Target, a DNA-binding protein from Actinomycetes: MADSELIQQVAATTGLSPAEAARVVDDVLAFYGETVEEFVRRRHGQMQTYGARNAEIFATLAAEIRQRRVAAPELSERQLRRMIYG

Starting design, a 93-residue minibinder: DDDDEGSSRGRRARRILLAVMLVLLLFGDLPPPEFAEALYHLARRRGVARPSMRALRRALEEARESGLDPELAERLDAILSDDEFRDAFRRAQ

Backbone model:
């Protein structure tokens, strides 16, 4: 069951099924070799570049990647803010 | 075969190409040649036998018609129009 807004947005935008969209997202993350912290920090920079509407999409990304794609412990809001703001 | 505009294989290939382009754009600051190489490799990994510039442009065109965010579409168009991107993508073929 996919609760991920990113996967659903990619699927809706491209016409791929959610399962196919998830595989593409997984492949890209693996290609970059990123930790959750690195992804959240980099994605936050992209949100500033893409504008407010895109910021809503990207803000959802950080939460969903924490939940689905890396077997990491649950991160507190303070830990997430530290990764983004320093 | 992957350039066949009317076949189900061609449509699926274009959907995969678009997905990889969008996710790479969201994740990265890849320079155009690295973007092209990553796009080619990842599309092949997902089953696109011969990723081509024609298929990429068609995928973006279809996305615009389906309501892709205009800012994302313009950024992808700029990448696909970049000479270093085109040269690197051609070399990967």
């Amino acid at each position: 069951m996919a609760d991920s807004e990113l996967i659903q947005q990619v699927a809706a935008t491209t016409g791929l099924s959610p399962a196919e969209a998830a595989r593409v997202v997984d492949d890209v993350l693996a290609f970059y070799g990123e930790t959750v912290e690195e992804f959240v920090r980099r994605r936050h920079g992209q949100m500033q570049t893409y504008g407010a509407r895109n910021a809503e999409i990207f803000a959802t990304l950080a939460a969903e990647i924490r939940q689905r794609r890396v077997a990491a412990p649950e991160l507190s809001e303070r830990q997430l803010r530290r990764m983004i703001y320093g | 075969d992957d350039d066949d505009e009317g076949s189900s294989r061609g449509r699926r290939a274009r959907r995969i190409l678009l997905a990889v382009m969008l996710v790479l754009l969201l994740f990265g600051d890849l320079p155009p040649p690295e973007f092209a190489e990553a796009l080619y490799h990842l599309a092949r990994r997902r089953g696109v036998a011969r990723p081509s510039m024609r298929a990429l442009r068609r995928a973006l065109e279809e996305a615009r018609e389906s309501g892709l965010d205009p800012e994302l579409a313009e950024r992808l168009d700029a990448i696909l129009s970049d000479d270093e991107f085109r040269d690197a993508f051609r070399r990967a073929q």

The site is mostly helical. The binder's second helix lies across a hydrophobic patch formed by target Val24, Val25, Val28, Leu29 and Tyr32, with target Thr13, Thr14 and Glu20 alongside. Its third helix meets target Arg23, Asp27 and Phe31.

All structures and outcomes here are computed predictions, not laboratory measurements. Each step mutates the reference, meaning the best design so far. Residues belong to the binder unless marked as the target's.

## Step 1: Val23

Problem: Which is predicted to bind more tightly, the p.Val23Ile variant or the reference?

Solution: The reference. Val23 rests against target Val25 and Val28, where a larger side chain may crowd the fit. The variant cannot be placed reliably, so this remains an inference.

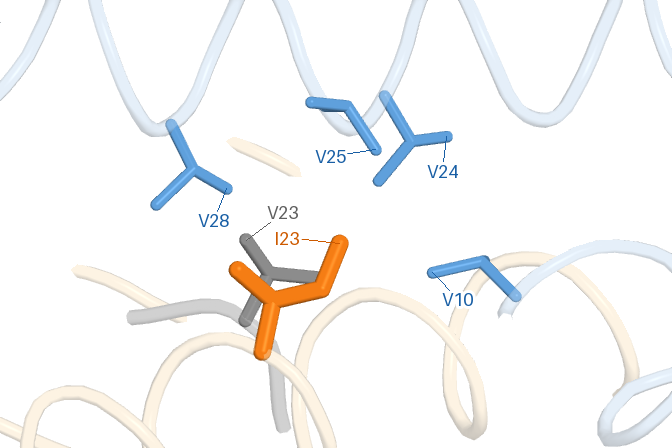
p.Val23Ile beside target Val25 and Val28, with the old side chain gray, the new orange and target residues blue. Dashes in these pictures mark polar contacts in a single prediction; only those that persist from model to model count as bonds in the text.

## Step 2: Leu72

Problem: Imagine changing only p.Leu72Ile. How would predicted affinity compare?

Solution: Roughly unchanged. Neither side chain consistently reaches the target, although the binder moves and Leu24 loses target Tyr32.

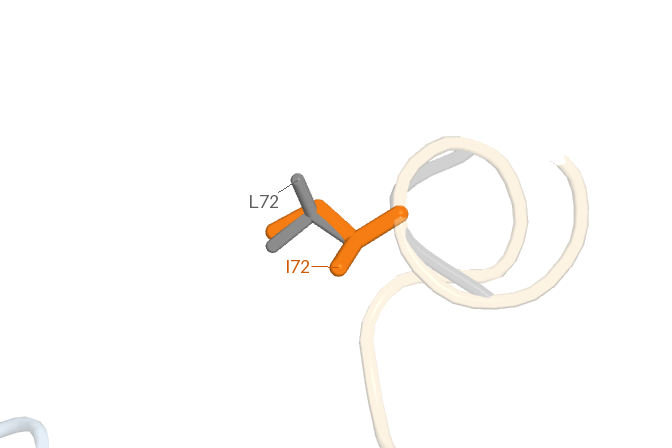
p.Leu72Ile, with the old binder overlaid on the new pose and no target residue nearby.

## Step 3: Leu22, Leu25, Leu30

Problem: Are p.Leu22Val, p.Leu25Ile and p.Leu30Met together a predicted upgrade for binding?

Solution: No, a downgrade. Leu22 meets target Thr13 and loop residue Leu30 meets target Tyr32, while Leu25 has no regular partner. The variant's placement is uncertain, but all three stay hydrophobic, suggesting that shape matters.

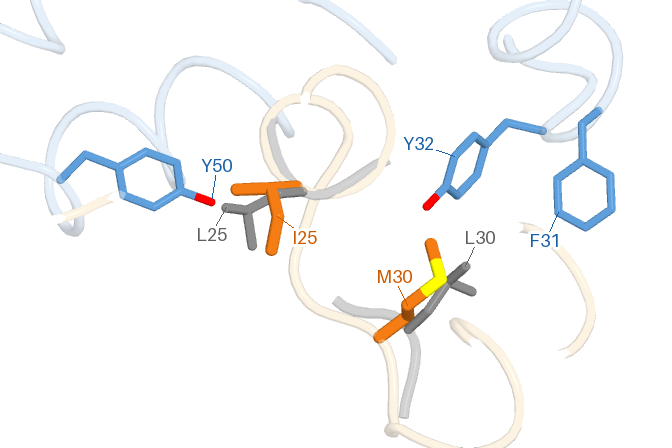
p.Leu30Met and p.Leu25Ile on the earlier pose, with target Phe31, Tyr32 and Tyr50.

## Step 4: Val23, Phe27, Leu30

Problem: Up, down or flat: predicted binding after p.Val23Pro, p.Phe27Tyr and p.Leu30Ala?

Solution: Far down. All three originals touch the hydrophobic patch, and no dependable pose remains. Proline may distort the helix, tyrosine may bury a hydroxyl, and alanine may fall short of target Tyr32.

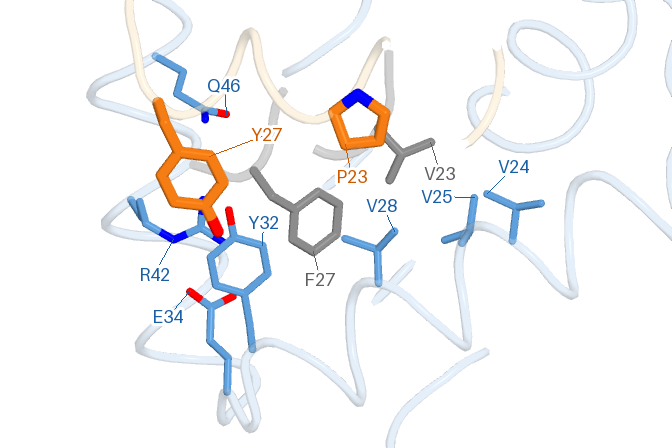
p.Phe27Tyr and p.Val23Pro on the earlier pose, with target Val25, Val28 and Tyr32.

## Step 5: Leu42, Asp69

Problem: How do p.Leu42His and p.Asp69Met change predicted affinity?

Solution: They probably lower it. Leu42 lies against target Asp27 and Phe31, while loop residue Asp69 lacks a lasting contact. Polar histidine may cover the ring less well, though the new contacts are unresolved.

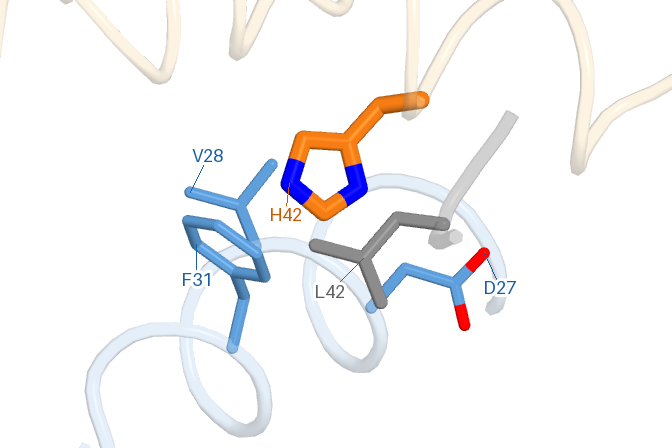
p.Leu42His with target Asp27, Val28 and Phe31.

## Step 6: Arg15

Problem: Compare p.Arg15Leu with the reference: which is expected to bind more tightly?

Solution: The reference. Arg15 stretches along target Thr14, Gly15 and Leu16, where a helix ends. The variant has no trustworthy pose; leucine may lack the reach or polarity for this edge.

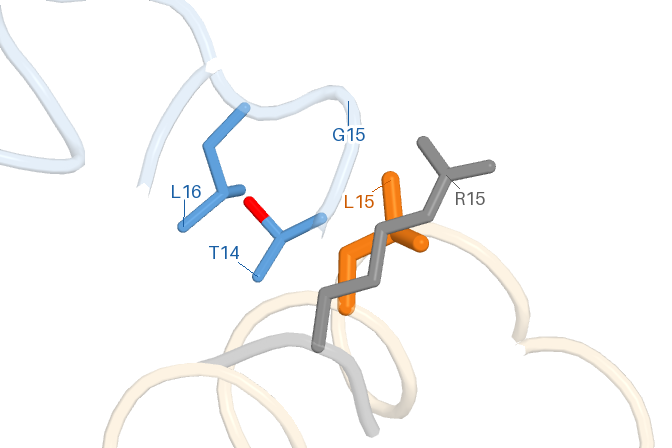
p.Arg15Leu with target Thr14, Gly15 and Leu16.

## Step 7: Gly28, Leu30, Arg46

Problem: Imagine a version carrying p.Gly28Asn, p.Leu30Met and p.Arg46Met. How would computed affinity compare?

Solution: Lower. Gly28 grazes target Tyr32, Leu30 leans on it, and Arg46 forms a salt bridge with target Asp27. Methionine cannot keep that bridge, but with three mutations and an uncertain pose, the cause stays open.

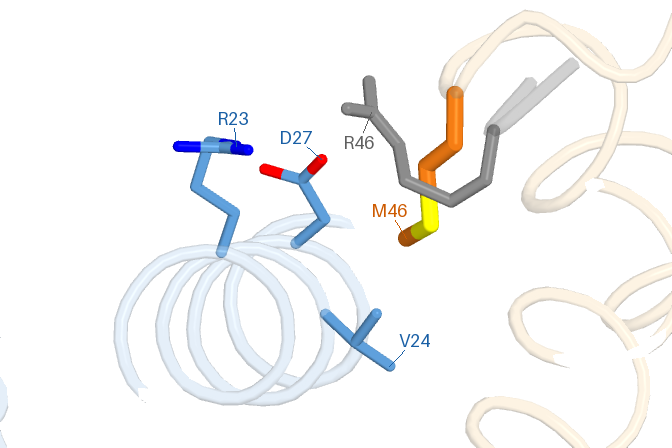
p.Arg46Met with target Arg23, Val24 and Asp27.

## Step 8: Leu22, Leu24, Leu72

Problem: Do p.Leu22Ile, p.Leu24Ile and p.Leu72Phe upgrade predicted binding?

Solution: No, they are a sideways move. In an adjusted pose, Ile22 keeps target Thr13, and Ile24 keeps target Val28 but loses target Tyr32. Phe72 stays off the interface.

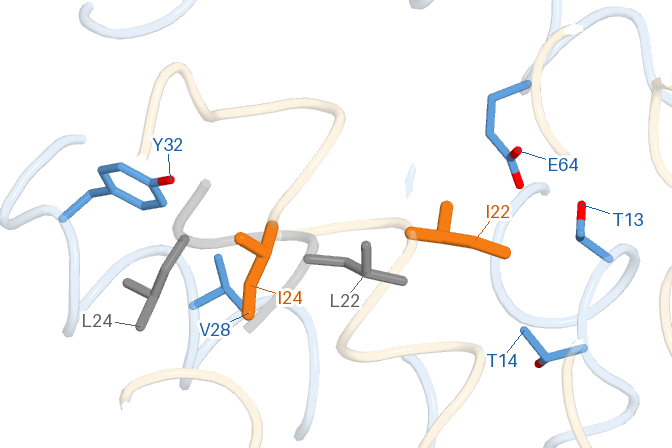
p.Leu24Ile and p.Leu22Ile with target Thr13, Val28 and Tyr32.

## Step 9: Leu42, Leu68, Asp69

Problem: Up, down or flat: modelled binding after p.Leu42Trp, p.Leu68Asn and p.Asp69Ser?

Solution: Sharply down, with no clear docking position. Tryptophan may be too bulky for Leu42's place against target Asp27 and Phe31. The loop mutations could also contribute, since Leu68 brushes target Thr13.

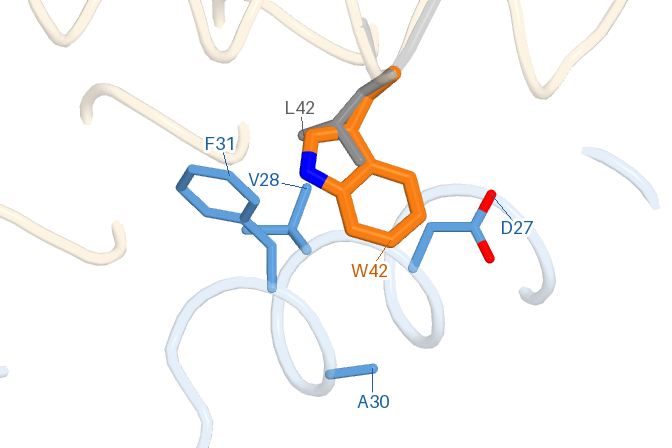
p.Leu42Trp on the earlier pose, with target Asp27 and Phe31.

## Step 10: Arg15, Leu68, Asp69

Problem: How do p.Arg15Val, p.Leu68Ile and p.Asp69Gln change expected affinity?

Solution: They probably lower it. The new contacts are uncertain. As in step 6, a shorter hydrophobic residue may not replace arginine along target Thr14 to Leu16, though the loop mutations cloud the comparison.

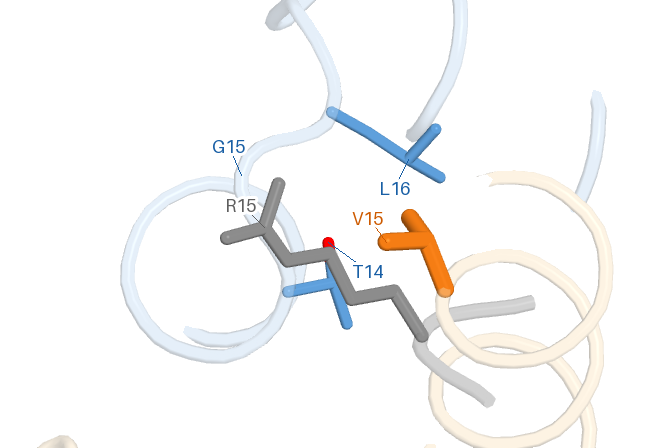
p.Arg15Val with target Thr14, Gly15 and Leu16.

## Step 11: Met21

Problem: Which is predicted to bind more tightly, the p.Met21Leu variant or the reference?

Solution: The variant, which becomes the reference. Neither residue holds a target contact, so direct contacts do not explain the gain. The binder settles differently, perhaps because leucine alters how the second helix is supported.

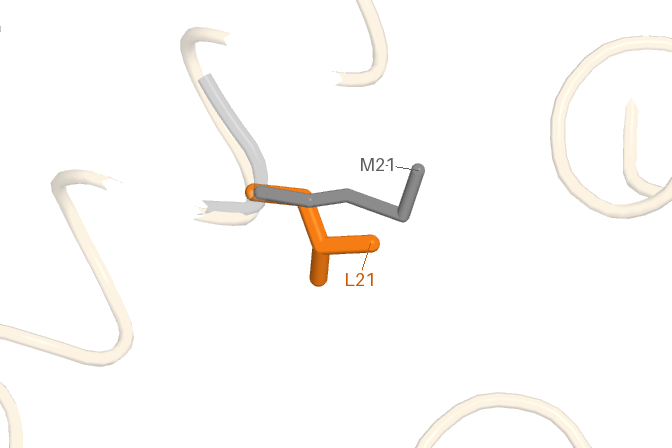
p.Met21Leu, with the old binder overlaid on the new pose and no target residue nearby.

## Step 12: Phe27

Problem: Suppose the only difference is p.Phe27Met. How would predicted affinity compare?

Solution: Lower. Phe27 now sits against target Leu6, Leu29 and Tyr32. Methionine trades target Leu6 for target Phe39 and adds a backbone hydrogen bond to target Arg42, which apparently does not compensate.

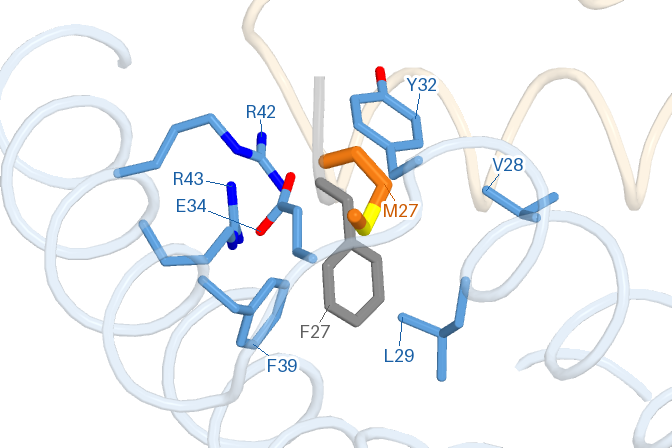
p.Phe27Met overlaid in the new pose, with target Leu29, Tyr32, Phe39 and Arg42.

## Step 13: Leu18, Phe27, Ala78

Problem: Are p.Leu18Gly, p.Phe27Leu and p.Ala78Arg a predicted upgrade for binding?

Solution: Yes, and all three carry forward. Leu27 keeps target Leu6, Leu29 and Tyr32 and adds target Val28. Gly18 nearly lets go of target Thr14, and position 78 remains without a partner.

As the binder repositions, Leu24 gains a backbone hydrogen bond to target Tyr32, Ser66 and Leu68 reach target Thr13, and Arg46 loses packing against target Asp27. Leucine may fit the patch better than a flat ring, but no mutation is isolated here.

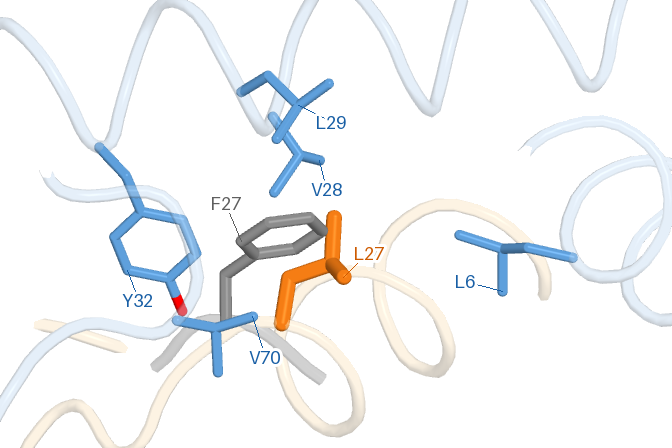
p.Phe27Leu overlaid in the new pose, with target Leu6, Val28, Leu29 and Tyr32.

## Step 14: Gly18, Leu22, Leu27

Problem: Up, down or flat: computed binding after p.Gly18Met, p.Leu22Ile and p.Leu27Ser?

Solution: Far down. Ser27 retains only target Tyr32, Ile22 and Val23 lose target Val10, and Leu24's hydrogen bond disappears as the binder moves. Met18 regains target Thr14, but that seems little compensation for putting small, polar serine on the hydrophobic patch.

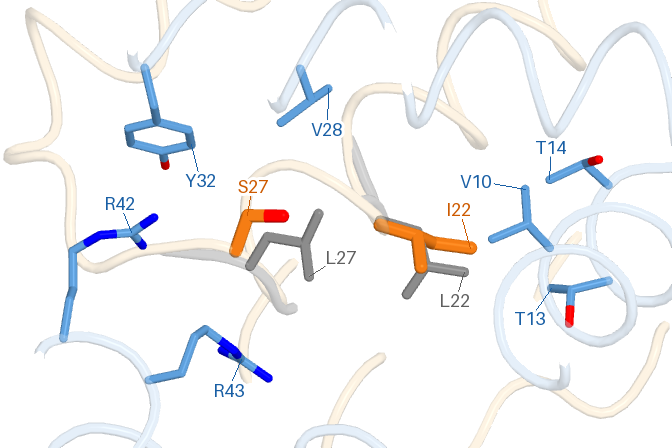
p.Leu27Ser and p.Leu22Ile overlaid in the new pose, with target Val10, Thr13 and Tyr32.

## Step 15: Arg12

Problem: How does p.Arg12Asn change predicted affinity?

Solution: It probably leaves it unchanged, so Arg12 stays. A salt bridge with target Glu20 gives way to glancing contact with target Leu16 and Glu20. The bridge appears dispensable, perhaps because water competes for these charges.

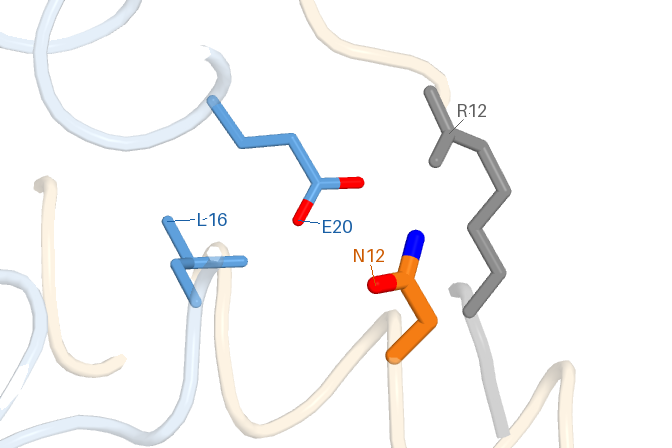
p.Arg12Asn with target Leu16 and Glu20.

## Step 16: Leu22, Val23

Problem: Which is modelled to bind more tightly, the reference or a variant with p.Leu22Asn and p.Val23Ser?

Solution: The reference. Leu22 rests on target Val10 and Thr13, which asparagine only skims. Val23 meets target Val10, Val24, Val25 and Val28; serine keeps only the last. Asparagine may be too short, and serine's hydroxyl may sit poorly among valines.

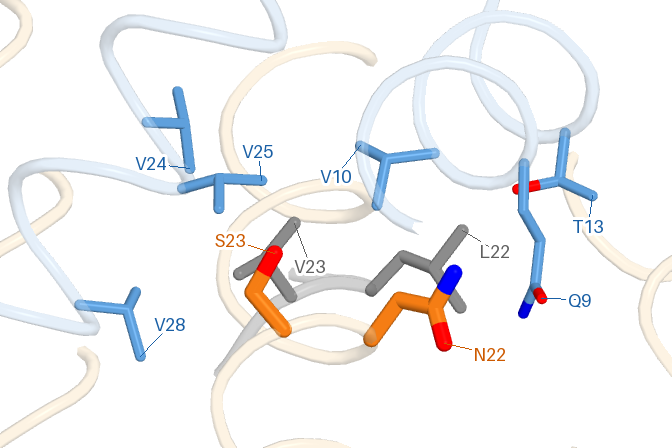
p.Val23Ser and p.Leu22Asn with target Val10, Thr13 and Val28.

## Step 17: Leu24

Problem: Imagine changing only p.Leu24Ala. How would expected affinity compare?

Solution: Lower. Alanine keeps the backbone hydrogen bond to target Tyr32 but gives up leucine's packing against target Val28, Phe31 and Tyr32. Leu30 also loses target Phe31. Hydrophobic bulk seems to matter here.

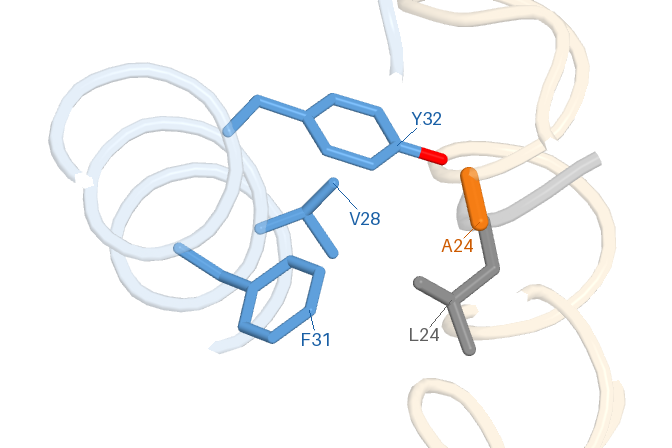
p.Leu24Ala with target Val28, Phe31 and Tyr32.

## Step 18: Leu22, Val23

Problem: Is p.Leu22Gln with p.Val23Ala a predicted upgrade for binding?

Solution: Yes, and both carry forward. Gln22 replaces leucine's packing with a hydrogen bond to target Thr13, while Ala23 keeps only target Val28. Leu26 gains target Leu6 and Ala19 loses target Thr14, but both also happen in step 16. The likelier differences are glutamine's longer reach and alanine's lack of a hydroxyl, which remain unseparated.

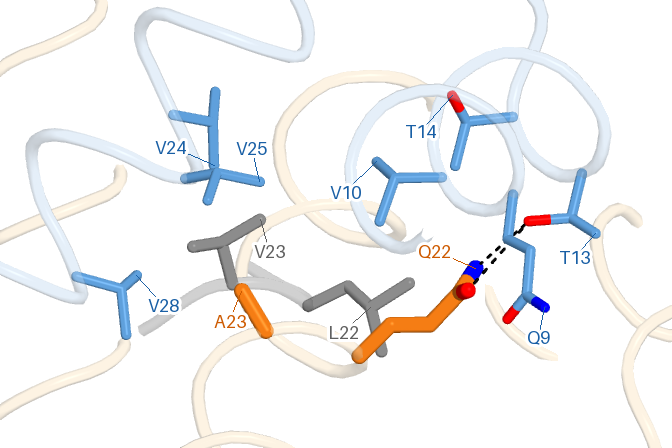
p.Val23Ala and p.Leu22Gln with target Val10, Thr13 and Val28.

## Step 19: Leu27, Leu30

Problem: Up, down or flat: predicted binding after p.Leu27Ile and p.Leu30Phe?

Solution: Down. Phe30 retains target Phe31 and Tyr32, but Ile27 loses target Tyr32, and Leu24 loses both its packing and its hydrogen bond there. Isoleucine's branching near the backbone, or phenylalanine's bulk, may disturb the fit.

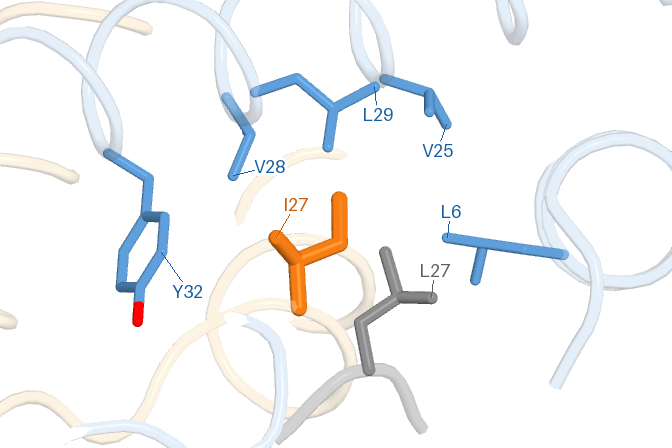
p.Leu27Ile with target Leu6, Val28, Leu29 and Tyr32.

## What the target favors

The best design comes from step 18: DDDDEGSSRGRRARRILGAVLQALLLLGDLPPPEFAEALYHLARRRGVARPSMRALRRALEEARESGLDPELAERLDRILSDDEFRDAFRRAQ

It carries p.Leu18Gly, p.Met21Leu, p.Leu22Gln, p.Val23Ala, p.Phe27Leu and p.Ala78Arg. Its predicted binding is far better than the starting design's, and its interface is modelled with confidence.

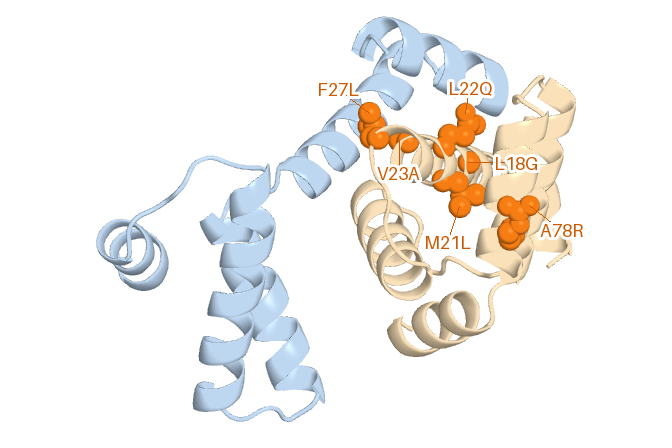
The final complex, with the target pale blue, the binder pale orange and mutated side chains as orange spheres.

The predictions favor leucines at 24, 27 and 30 around target Tyr32, with Leu27 also reaching target Leu6, Val28 and Leu29. They favor a small nonpolar residue at 23 paired with glutamine at 22, which hydrogen-bonds to target Thr13. Leucine at 21 helps, apparently indirectly. Around this center, they support keeping Arg15 along target Thr14 to Leu16 and, less certainly, Leu42 on target Phe31 and Arg46 paired with target Asp27. Positions 12 and 72 tolerate the replacements tried.

The predictions disfavor isoleucine at 23, alanine at 24, methionine at 27 and shorter hydrophobic residues at 15. Combined mutations also caution against proline or serine at 23, serine, tyrosine or isoleucine at 27, and histidine or tryptophan at 42.